The target is an HTH iclR-type domain-containing protein from candidate division MSBL1.

Target sequence: MDKVIDEVLGPLADDYSIRILAATRDDGKTVRKLSRELDIPIATCYRRVKELVDANLLEVVDKKLTQEGKRATVLRTNVSFLQVSFEFEDRELKISIEPSEE

Starting nanobody, numbered sequentially along its chain: QVQLQESGGGLVQSGGSLRLSCAASRNDIILDEMGWYRQAPGNQRELVASITLGGIINYVDSVKGRFTISRDIAENTVYLQMNSLNPEDTAVYYCKGVKKYGFISIIYWGKGTQVTVSS

The two are predicted to dock like this:
């Protein structure tokens, strides 16, 4: 299966990735906030965020200074709509992707 | 993923012309079909024009003879030349791209560009 298809279907089959995308729909969030809010182990959360950014489903929208004086990336979902449908009579799988509004 | 970027929208007087462009973000993925849809307030998004990689072109009846779709495959870009515009053409125009992998179709949409035709 082509890499492009895996980049869309892979996250949809992954609970952590879906929850990250949903949690960053309206507001940008840091990885640490996502890890706490969604109860995702921090190392796993970083890895999923990297995969979602590489797939252009999540984007860096800001960098914030933490209380510890370090820079944290702020992430937001790069799509407003993602639909997967299978039409039995046509035997066709459709994946529709709409970008986020700015 | 592929991102589509529209440009060329704006305000134009009735009888005027506009040329829309839509570029895909990846040149290594050749889309099997590209096209334009439009949506006026209160209406559903409707097909305006489409062009396949093989050169098959479709237009909605209301734009035939006035609009011309074309494509630069090497630049992964589709164009819509809109002539003899009238106020009923006022809408947000969305670029659509389709990539087919056998029985799987991936449909990409742009953010849209506003076209406003004044009387």
């Amino acid at each position: 299966m082509d890499k492009v298809i895996d980049e869309v279907l892979g996250p949809l089959a992954d609970d952590y990735s879906i929850r990250i995308l949903a949690a960053t729909r309206d507001d940008g969030k840091t990885v640490r906030k996502l890890s706490r809010e969604l109860d995702i182990p921090i190392a796993t959360c970083y890895r999923r965020v990297k995969e979602l950014v590489d797939a252009n489903l999540l984007e860096v929208v800001d960098k914030k200074l933490t209380q510890e004086g370090k820079r944290a990336t702020v992430l937001r979902t790069n799509v407003s709509f993602l639909q997967v449908s299978f039409e039995f009579e046509d035997r066709e799988l459709k994946i529709s992707i709409e970008p986020s509004e700015e | 993923q592929v991102q589509l970027q529209e440009s060329g929208g704006g305000l134009v007087q009735s009888g005027g012309s506009l040329r829309l462009s839509c570029a895909a973000s990846r040149n290594d993925i050749i889309l099997d079909e590209m096209g334009w849809y439009r949506q006026a307030p209160g209406n559903q998004r409707e097909l305006v024009a489409s062009i396949t990689l093989g050169g098959i072109i479709n237009y909605v009846d209301s734009v035939k003879g006035r609009f011309t779709i074309s494509r630069d495959i090497a630049e992964n870009t589709v164009y819509l030349q809109m002539n003899s515009l009238n106020p009923e053409d006022t809408a947000v125009y969305y670029c659509k791209g389709v990539k087919k992998y056998g029985f799987i179709s991936i449909i990409y949409w742009g953010k849209g560009t506003q076209v406003t035709v004044s009387s």

All structures and binding outcomes here come from computation, and none has been measured.

## Mutant 1: Ser105 to Asp

Consider Ser105 to Asp in the binder's CDR3. The serine hydrogen-bonds to target Glu92, and its backbone pairs with Leu93 and Ile95 on the same strand. The replacement is predicted to hurt binding, so the starting design stays. The mutant cannot be placed reliably on the target, perhaps because its new carboxylate repels Glu92.

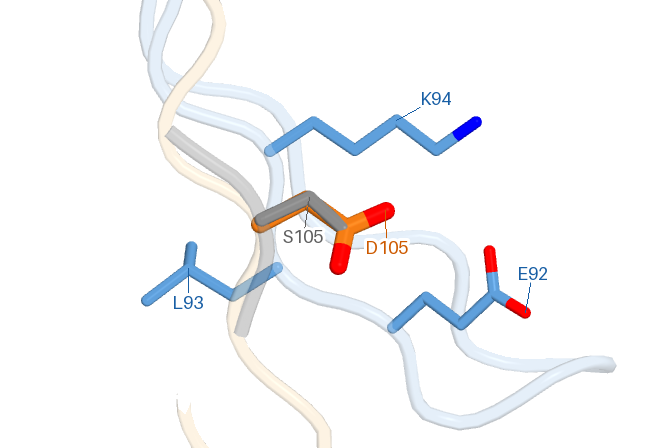
Ser105 to Asp, with the old side chain gray, the new one orange, and target Glu92, Leu93 and Lys94 blue. These views use one predicted model apiece and draw its polar contacts as dashes; the description keeps to bonds found in a majority of the models.

## Mutant 2: Lys99 to Tyr

Lys99 to Tyr replaces a CDR3 residue that makes no lasting contact with the target. The predicted outcome is a binder likely tighter than the starting design, and Tyr99 is carried forward.

The tyrosine hydrogen-bonds to target Asp2 and lies against Asp2, Val4 and Ile5. Binder Arg26 also gains a salt bridge to target Glu7, and binder Ile106 reaches target Val4 and Ile97. Tyrosine probably suits this spot because it can both cover nonpolar helix residues and bond to the neighboring acid.

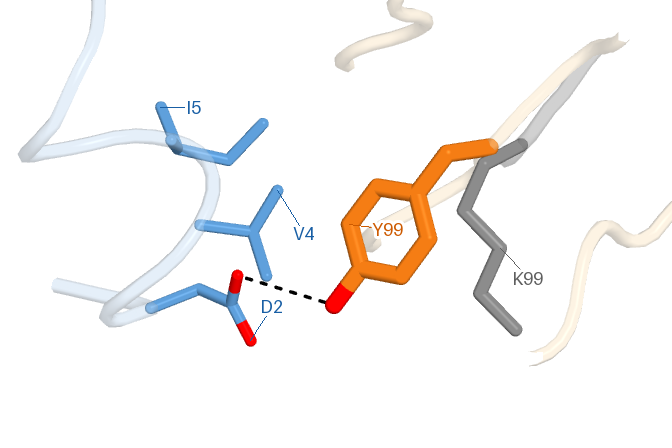
Lys99 to Tyr beside target Asp2, Val4 and Ile5.

## Mutant 3: Ile29 to Val

Ile29 to Val shortens a CDR1 side chain that touches target Val4. On evaluation, this mutant is predicted to bind about as strongly as the best design so far, and Ile29 stays. Valine still reaches Val4, so the missing carbon seems dispensable.

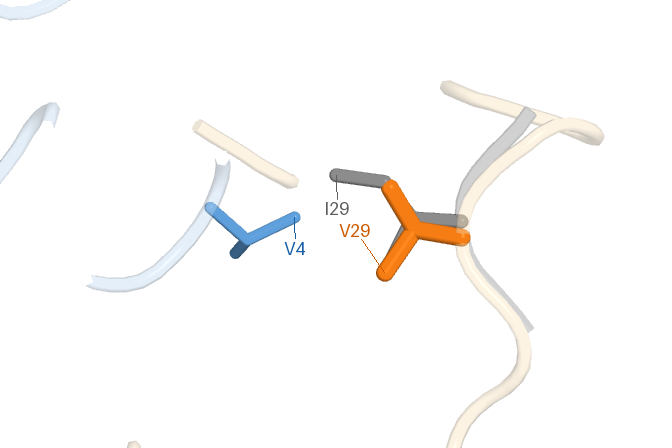
Ile29 to Val beside target Val4.

## Mutant 4: Ile107 to Val and Tyr108 to Trp

This mutant combines Ile107 to Val with Tyr108 to Trp. Binder Ile107 makes backbone hydrogen bonds to target Ile95 and Ile97, and Tyr108 rests on Ile97. Under these replacements, the predicted affinity hardly moves, and neither is kept. Both new residues preserve those contacts, which may explain the tie, although binder Gln1 rearranges.

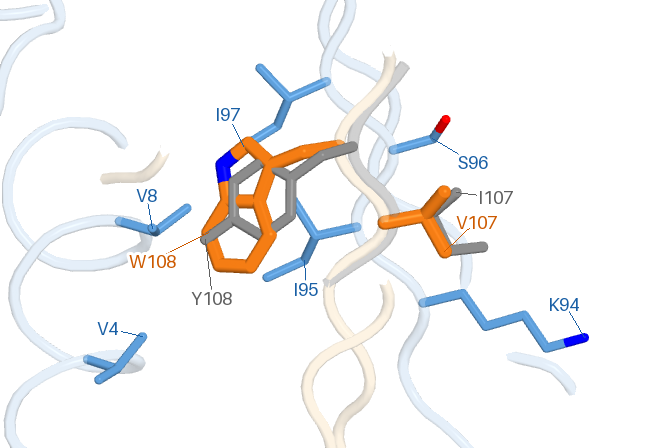
Ile107 to Val and Tyr108 to Trp near target Val4, Val8 and Lys94 through Ile97.

## Mutant 5: Ile29 to Met

Now take Ile29 to Met, which puts a flexible, unbranched chain at the contact with target Val4. It is predicted to leave binding essentially unchanged and is not adopted. Methionine touches Val4 too, while binder Ile106 loses its contact there. Position 29 appears tolerant of different nonpolar shapes.

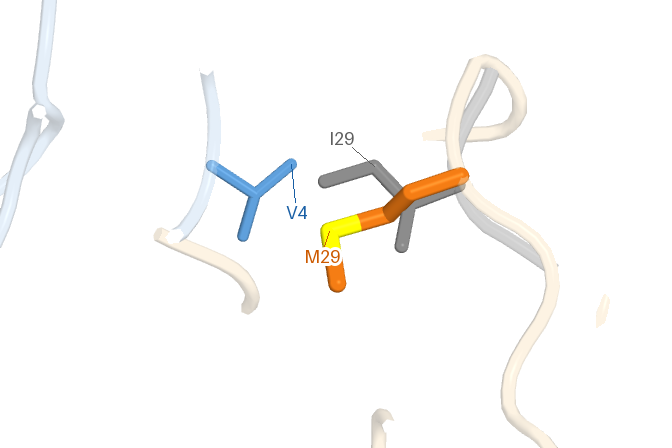
Ile29 to Met beside target Val4.

## Mutant 6: Ile107 to His

Ile107 to His alters a binder residue that holds target Ile95 and Ile97 through its backbone alone. The computed result is a binder likely tighter than the best design so far, and His107 joins Tyr99. Histidine retains the backbone bonds and adds packing against target Lys94. A flat, polar ring may suit the lysine's long chain and charged tip better than a branched hydrocarbon does.

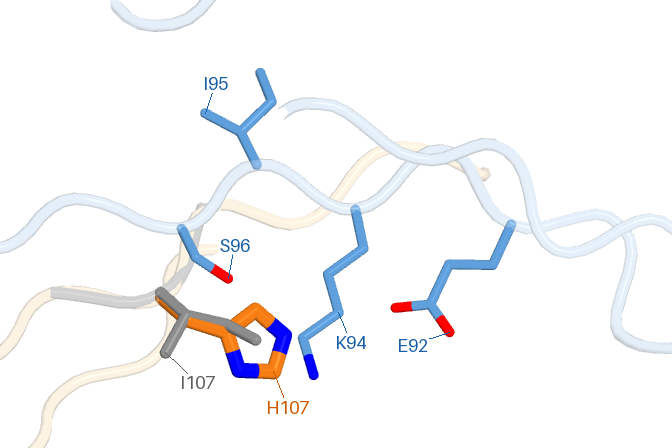
Ile107 to His near target Glu92, Lys94, Ile95 and Ser96.

## Mutant 7: Ile104 to Leu

Ile104 to Leu moves the branch point of a binder side chain lying against target Ile5 and Leu93. This mutant is expected to bind more weakly than the best design so far and is set aside. Leucine touches the same pair, but binder Phe103 loses contact with target Phe86. Branching next to the backbone favors an extended chain, so its removal may unsettle this stretch of CDR3.

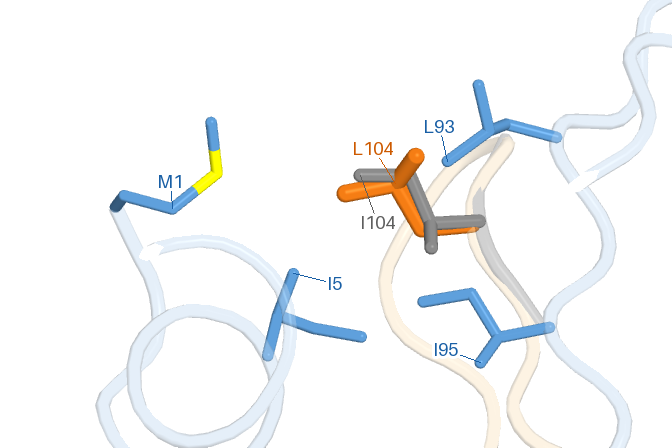
Ile104 to Leu among target Met1, Ile5, Leu93 and Ile95.

## Mutant 8: Ile104 to Val and Ser105 to Glu

Here Ile104 to Val accompanies Ser105 to Glu. The isoleucine touches target Ile5 and Leu93, while the serine bonds to target Glu92 and the strand backbone. Under this pair, the predicted affinity falls sharply, and both are dropped. No reliable bound arrangement emerges. As with Asp105, repulsion from Glu92 is plausible, but the valine's contribution cannot be separated.

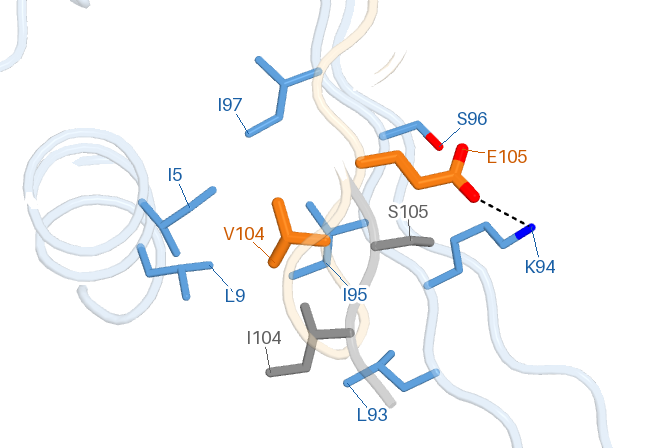
Ile104 to Val and Ser105 to Glu near target Ile5, Leu9 and Leu93 through Ile97.

## Mutant 9: Tyr99 to Lys and Lys100 to Leu

Consider Tyr99 to Lys together with Lys100 to Leu. The tyrosine engages target Asp2, Val4 and Ile5, whereas binder Lys100 has no consistent partner. The pair is predicted to hurt binding and is discarded. Neither new residue holds the target, and binder Ile106 loses target Ile5 and Ile97. Reversing mutant 2 is the likely cause, though Leu100 is not tested alone.

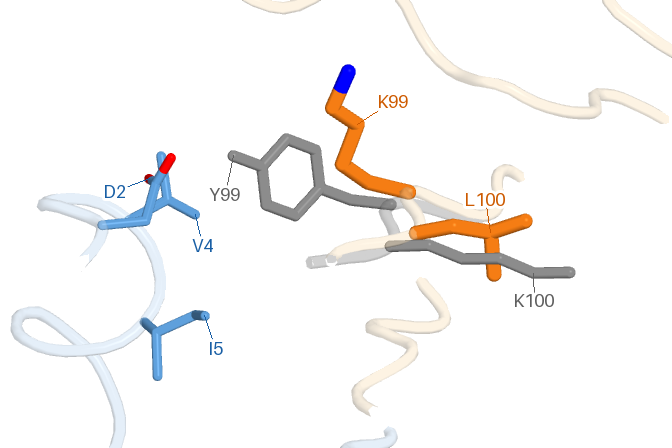
Tyr99 to Lys and Lys100 to Leu with target Asp2, Val4 and Ile5.

## Mutant 10: Phe103 to Lys and Ile104 to Thr

Phe103 to Lys and Ile104 to Thr make two binder positions more polar. The phenylalanine touches target Phe86 and Leu93 and pairs with the Leu93 backbone, while the isoleucine touches target Ile5 and Leu93. The prediction is a binder likely tighter than the best design so far, and both replacements are carried forward.

Lys103 keeps the backbone pairing, lies along target Arg91 and Glu92, and hydrogen-bonds to the backbone of target Asp90. Thr104 keeps the isoleucine's contacts and, like it, branches next to the backbone. Lysine may suit this partly acidic patch despite the like charge of Arg91, but neither replacement can be credited alone. Binder Ser105 loses its bond to Glu92, which therefore seems inessential.

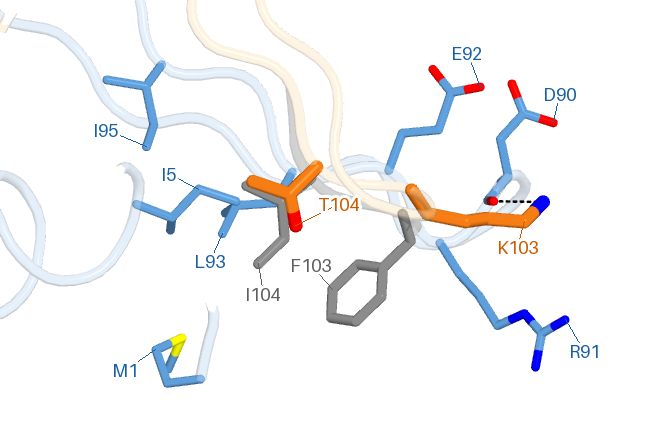
Phe103 to Lys and Ile104 to Thr near target Ile5 and Asp90 through Leu93.

## Mutant 11: Tyr99 to Asn

Tyr99 to Asn substitutes a small amide for the binder ring covering target Asp2, Val4 and Ile5. On evaluation, this mutant is predicted to bind far more weakly than the best design so far, so Tyr99 stays. Asparagine makes no persistent contact, and binder Arg26 and Ile29 lose target Glu7 and Val4, respectively. The large ring apparently also helps hold CDR1 against the helix.

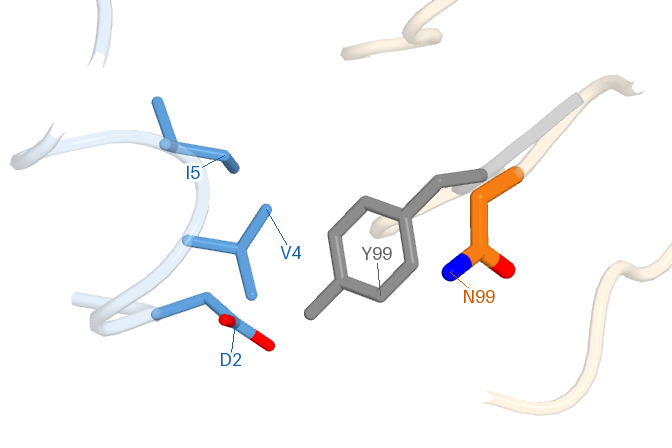
Tyr99 to Asn with target Asp2, Val4 and Ile5.

## Mutant 12: Tyr101 to Gln

Tyr101 to Gln removes another binder ring, one resting on target Asp2 and Ile5. Under this replacement, the computed affinity stays about level, and Tyr101 is retained. Glutamine touches both residues, suggesting that this position does not require an aromatic side chain.

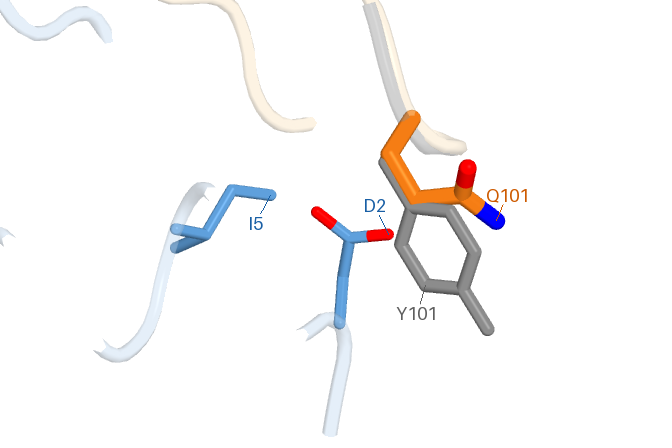
Tyr101 to Gln beside target Asp2 and Ile5.

## Mutant 13: Ile106 to Phe

Turn to Ile106 to Phe. The binder's isoleucine bridges Val4 and Ile5 on the target helix and Ile95 and Ile97 on the target strand. The replacement is predicted to weaken binding and is not kept. Phenylalanine gains target Val8 but loses Ile97, and binder Gln1 trades its contacts with Val4 and Val8 for others. The ring may be too bulky to sit evenly between helix and strand.

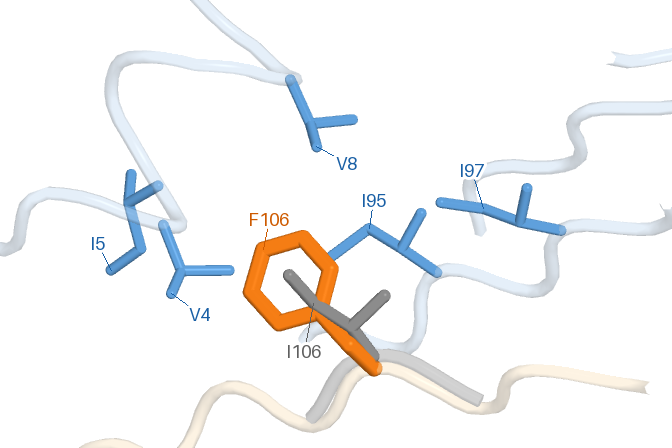
Ile106 to Phe among target Val4, Ile5, Val8, Ile95 and Ile97.

## Mutant 14: Ser105 to Tyr and Tyr108 to Ile

Ser105 to Tyr comes with Tyr108 to Ile. Binder Ser105 pairs with the backbone of target Leu93 and Ile95, and Tyr108 covers target Ile97. The modelled outcome is a binder likely much looser than the best design so far, and both are dropped.

Tyr105 keeps the backbone bonds and leans on target Glu92, while Ile108 only grazes Ile97. Added bulk at 105, lost coverage at 108, or both could be responsible.

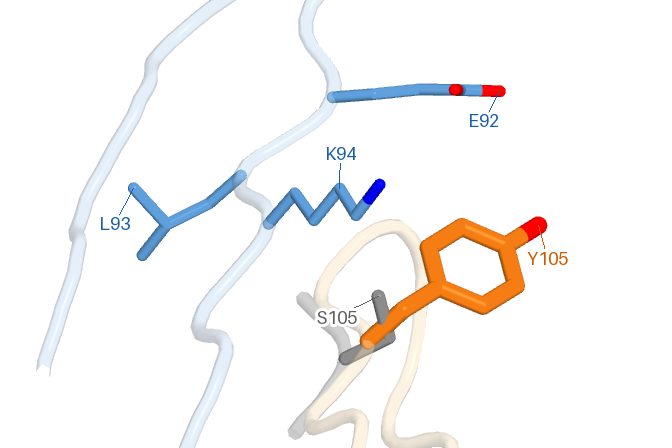
Ser105 to Tyr beside target Glu92, Leu93 and Lys94.

## Mutant 15: Arg26 to Thr and Tyr99 to His

Arg26 to Thr and Tyr99 to His change the binder's salt-bridge partner for target Glu7 and its ring over target Asp2, Val4 and Ile5. This mutant is expected to bind more weakly than the best design so far and is set aside. Threonine has no stable contact, and histidine bonds to Asp2 but packs only against Val4. Both the missing salt bridge and the smaller ring may contribute.

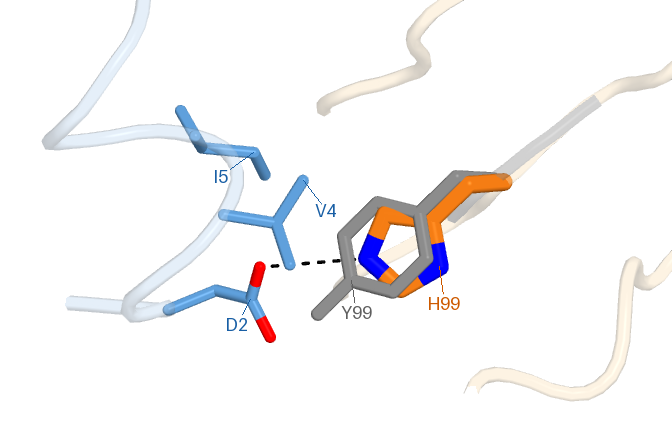
Tyr99 to His with target Asp2, Val4 and Ile5.

## Mutant 16: Ile106 to Tyr and His107 to Phe

Ile106 to Tyr is paired with His107 to Phe. The isoleucine spans target Val4, Ile5, Ile95 and Ile97, while the histidine touches target Lys94 and pairs with the strand. Under these replacements, the predicted affinity moves downward, and neither is kept.

Tyr106 adds hydrogen bonds to target Asp2 and the Ile5 backbone but loses Ile97. Phe107 keeps the histidine's contacts and adds target Ser96. The resemblance to mutant 13 suggests that a ring fits poorly at 106, although lost polarity at 107 may also matter.

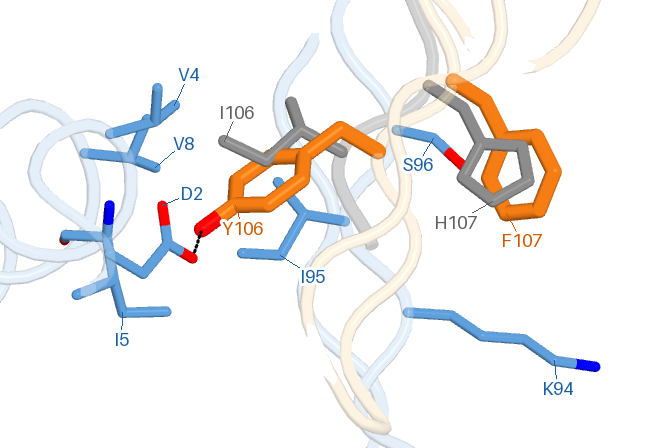
Ile106 to Tyr and His107 to Phe near target Asp2, Val4, Ile5 and Lys94 through Ser96.

## The resulting design

The best design overall is mutant 10, which carries Lys99 to Tyr, Phe103 to Lys, Ile104 to Thr and Ile107 to His. It is predicted to bind far better than the starting nanobody, with moderate confidence in the modelled interface.

Final sequence: QVQLQESGGGLVQSGGSLRLSCAASRNDIILDEMGWYRQAPGNQRELVASITLGGIINYVDSVKGRFTISRDIAENTVYLQMNSLNPEDTAVYYCKGVYKYGKTSIHYWGKGTQVTVSS

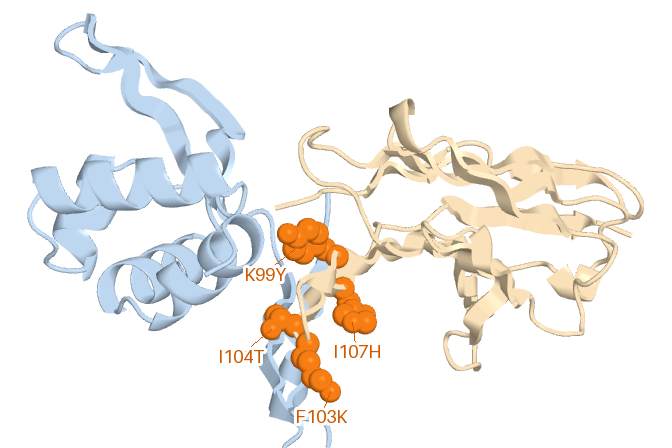
The whole final complex, with the target pale blue, the binder pale orange and the side chains that differ from the start as orange spheres.

## What the target wants

The predictions favor a binder whose backbone at positions 103, 105, 107 and 109 pairs with the target strand from Leu93 to Ile97, while its side chains cover the adjacent helix. The clearest preference is tyrosine at 99, which combines broad packing with a hydrogen bond to target Asp2. Isoleucine is favored at 106, between helix and strand, and histidine at 107, beside target Lys94. Lys103 and Thr104 are favored as a pair, and small, neutral serine suits 105.

Support for a large aromatic residue at binder position 108, and for Arg26 opposite target Glu7, is less direct because neither is changed alone. Positions 29 and 101 tolerate the alternatives tried.

The predictions argue against an acid at binder position 105, leucine at 104, an aromatic ring at 106, and side chains at 99 that cover less of the helix. Extra contacts do not ensure better predicted binding when they displace existing ones.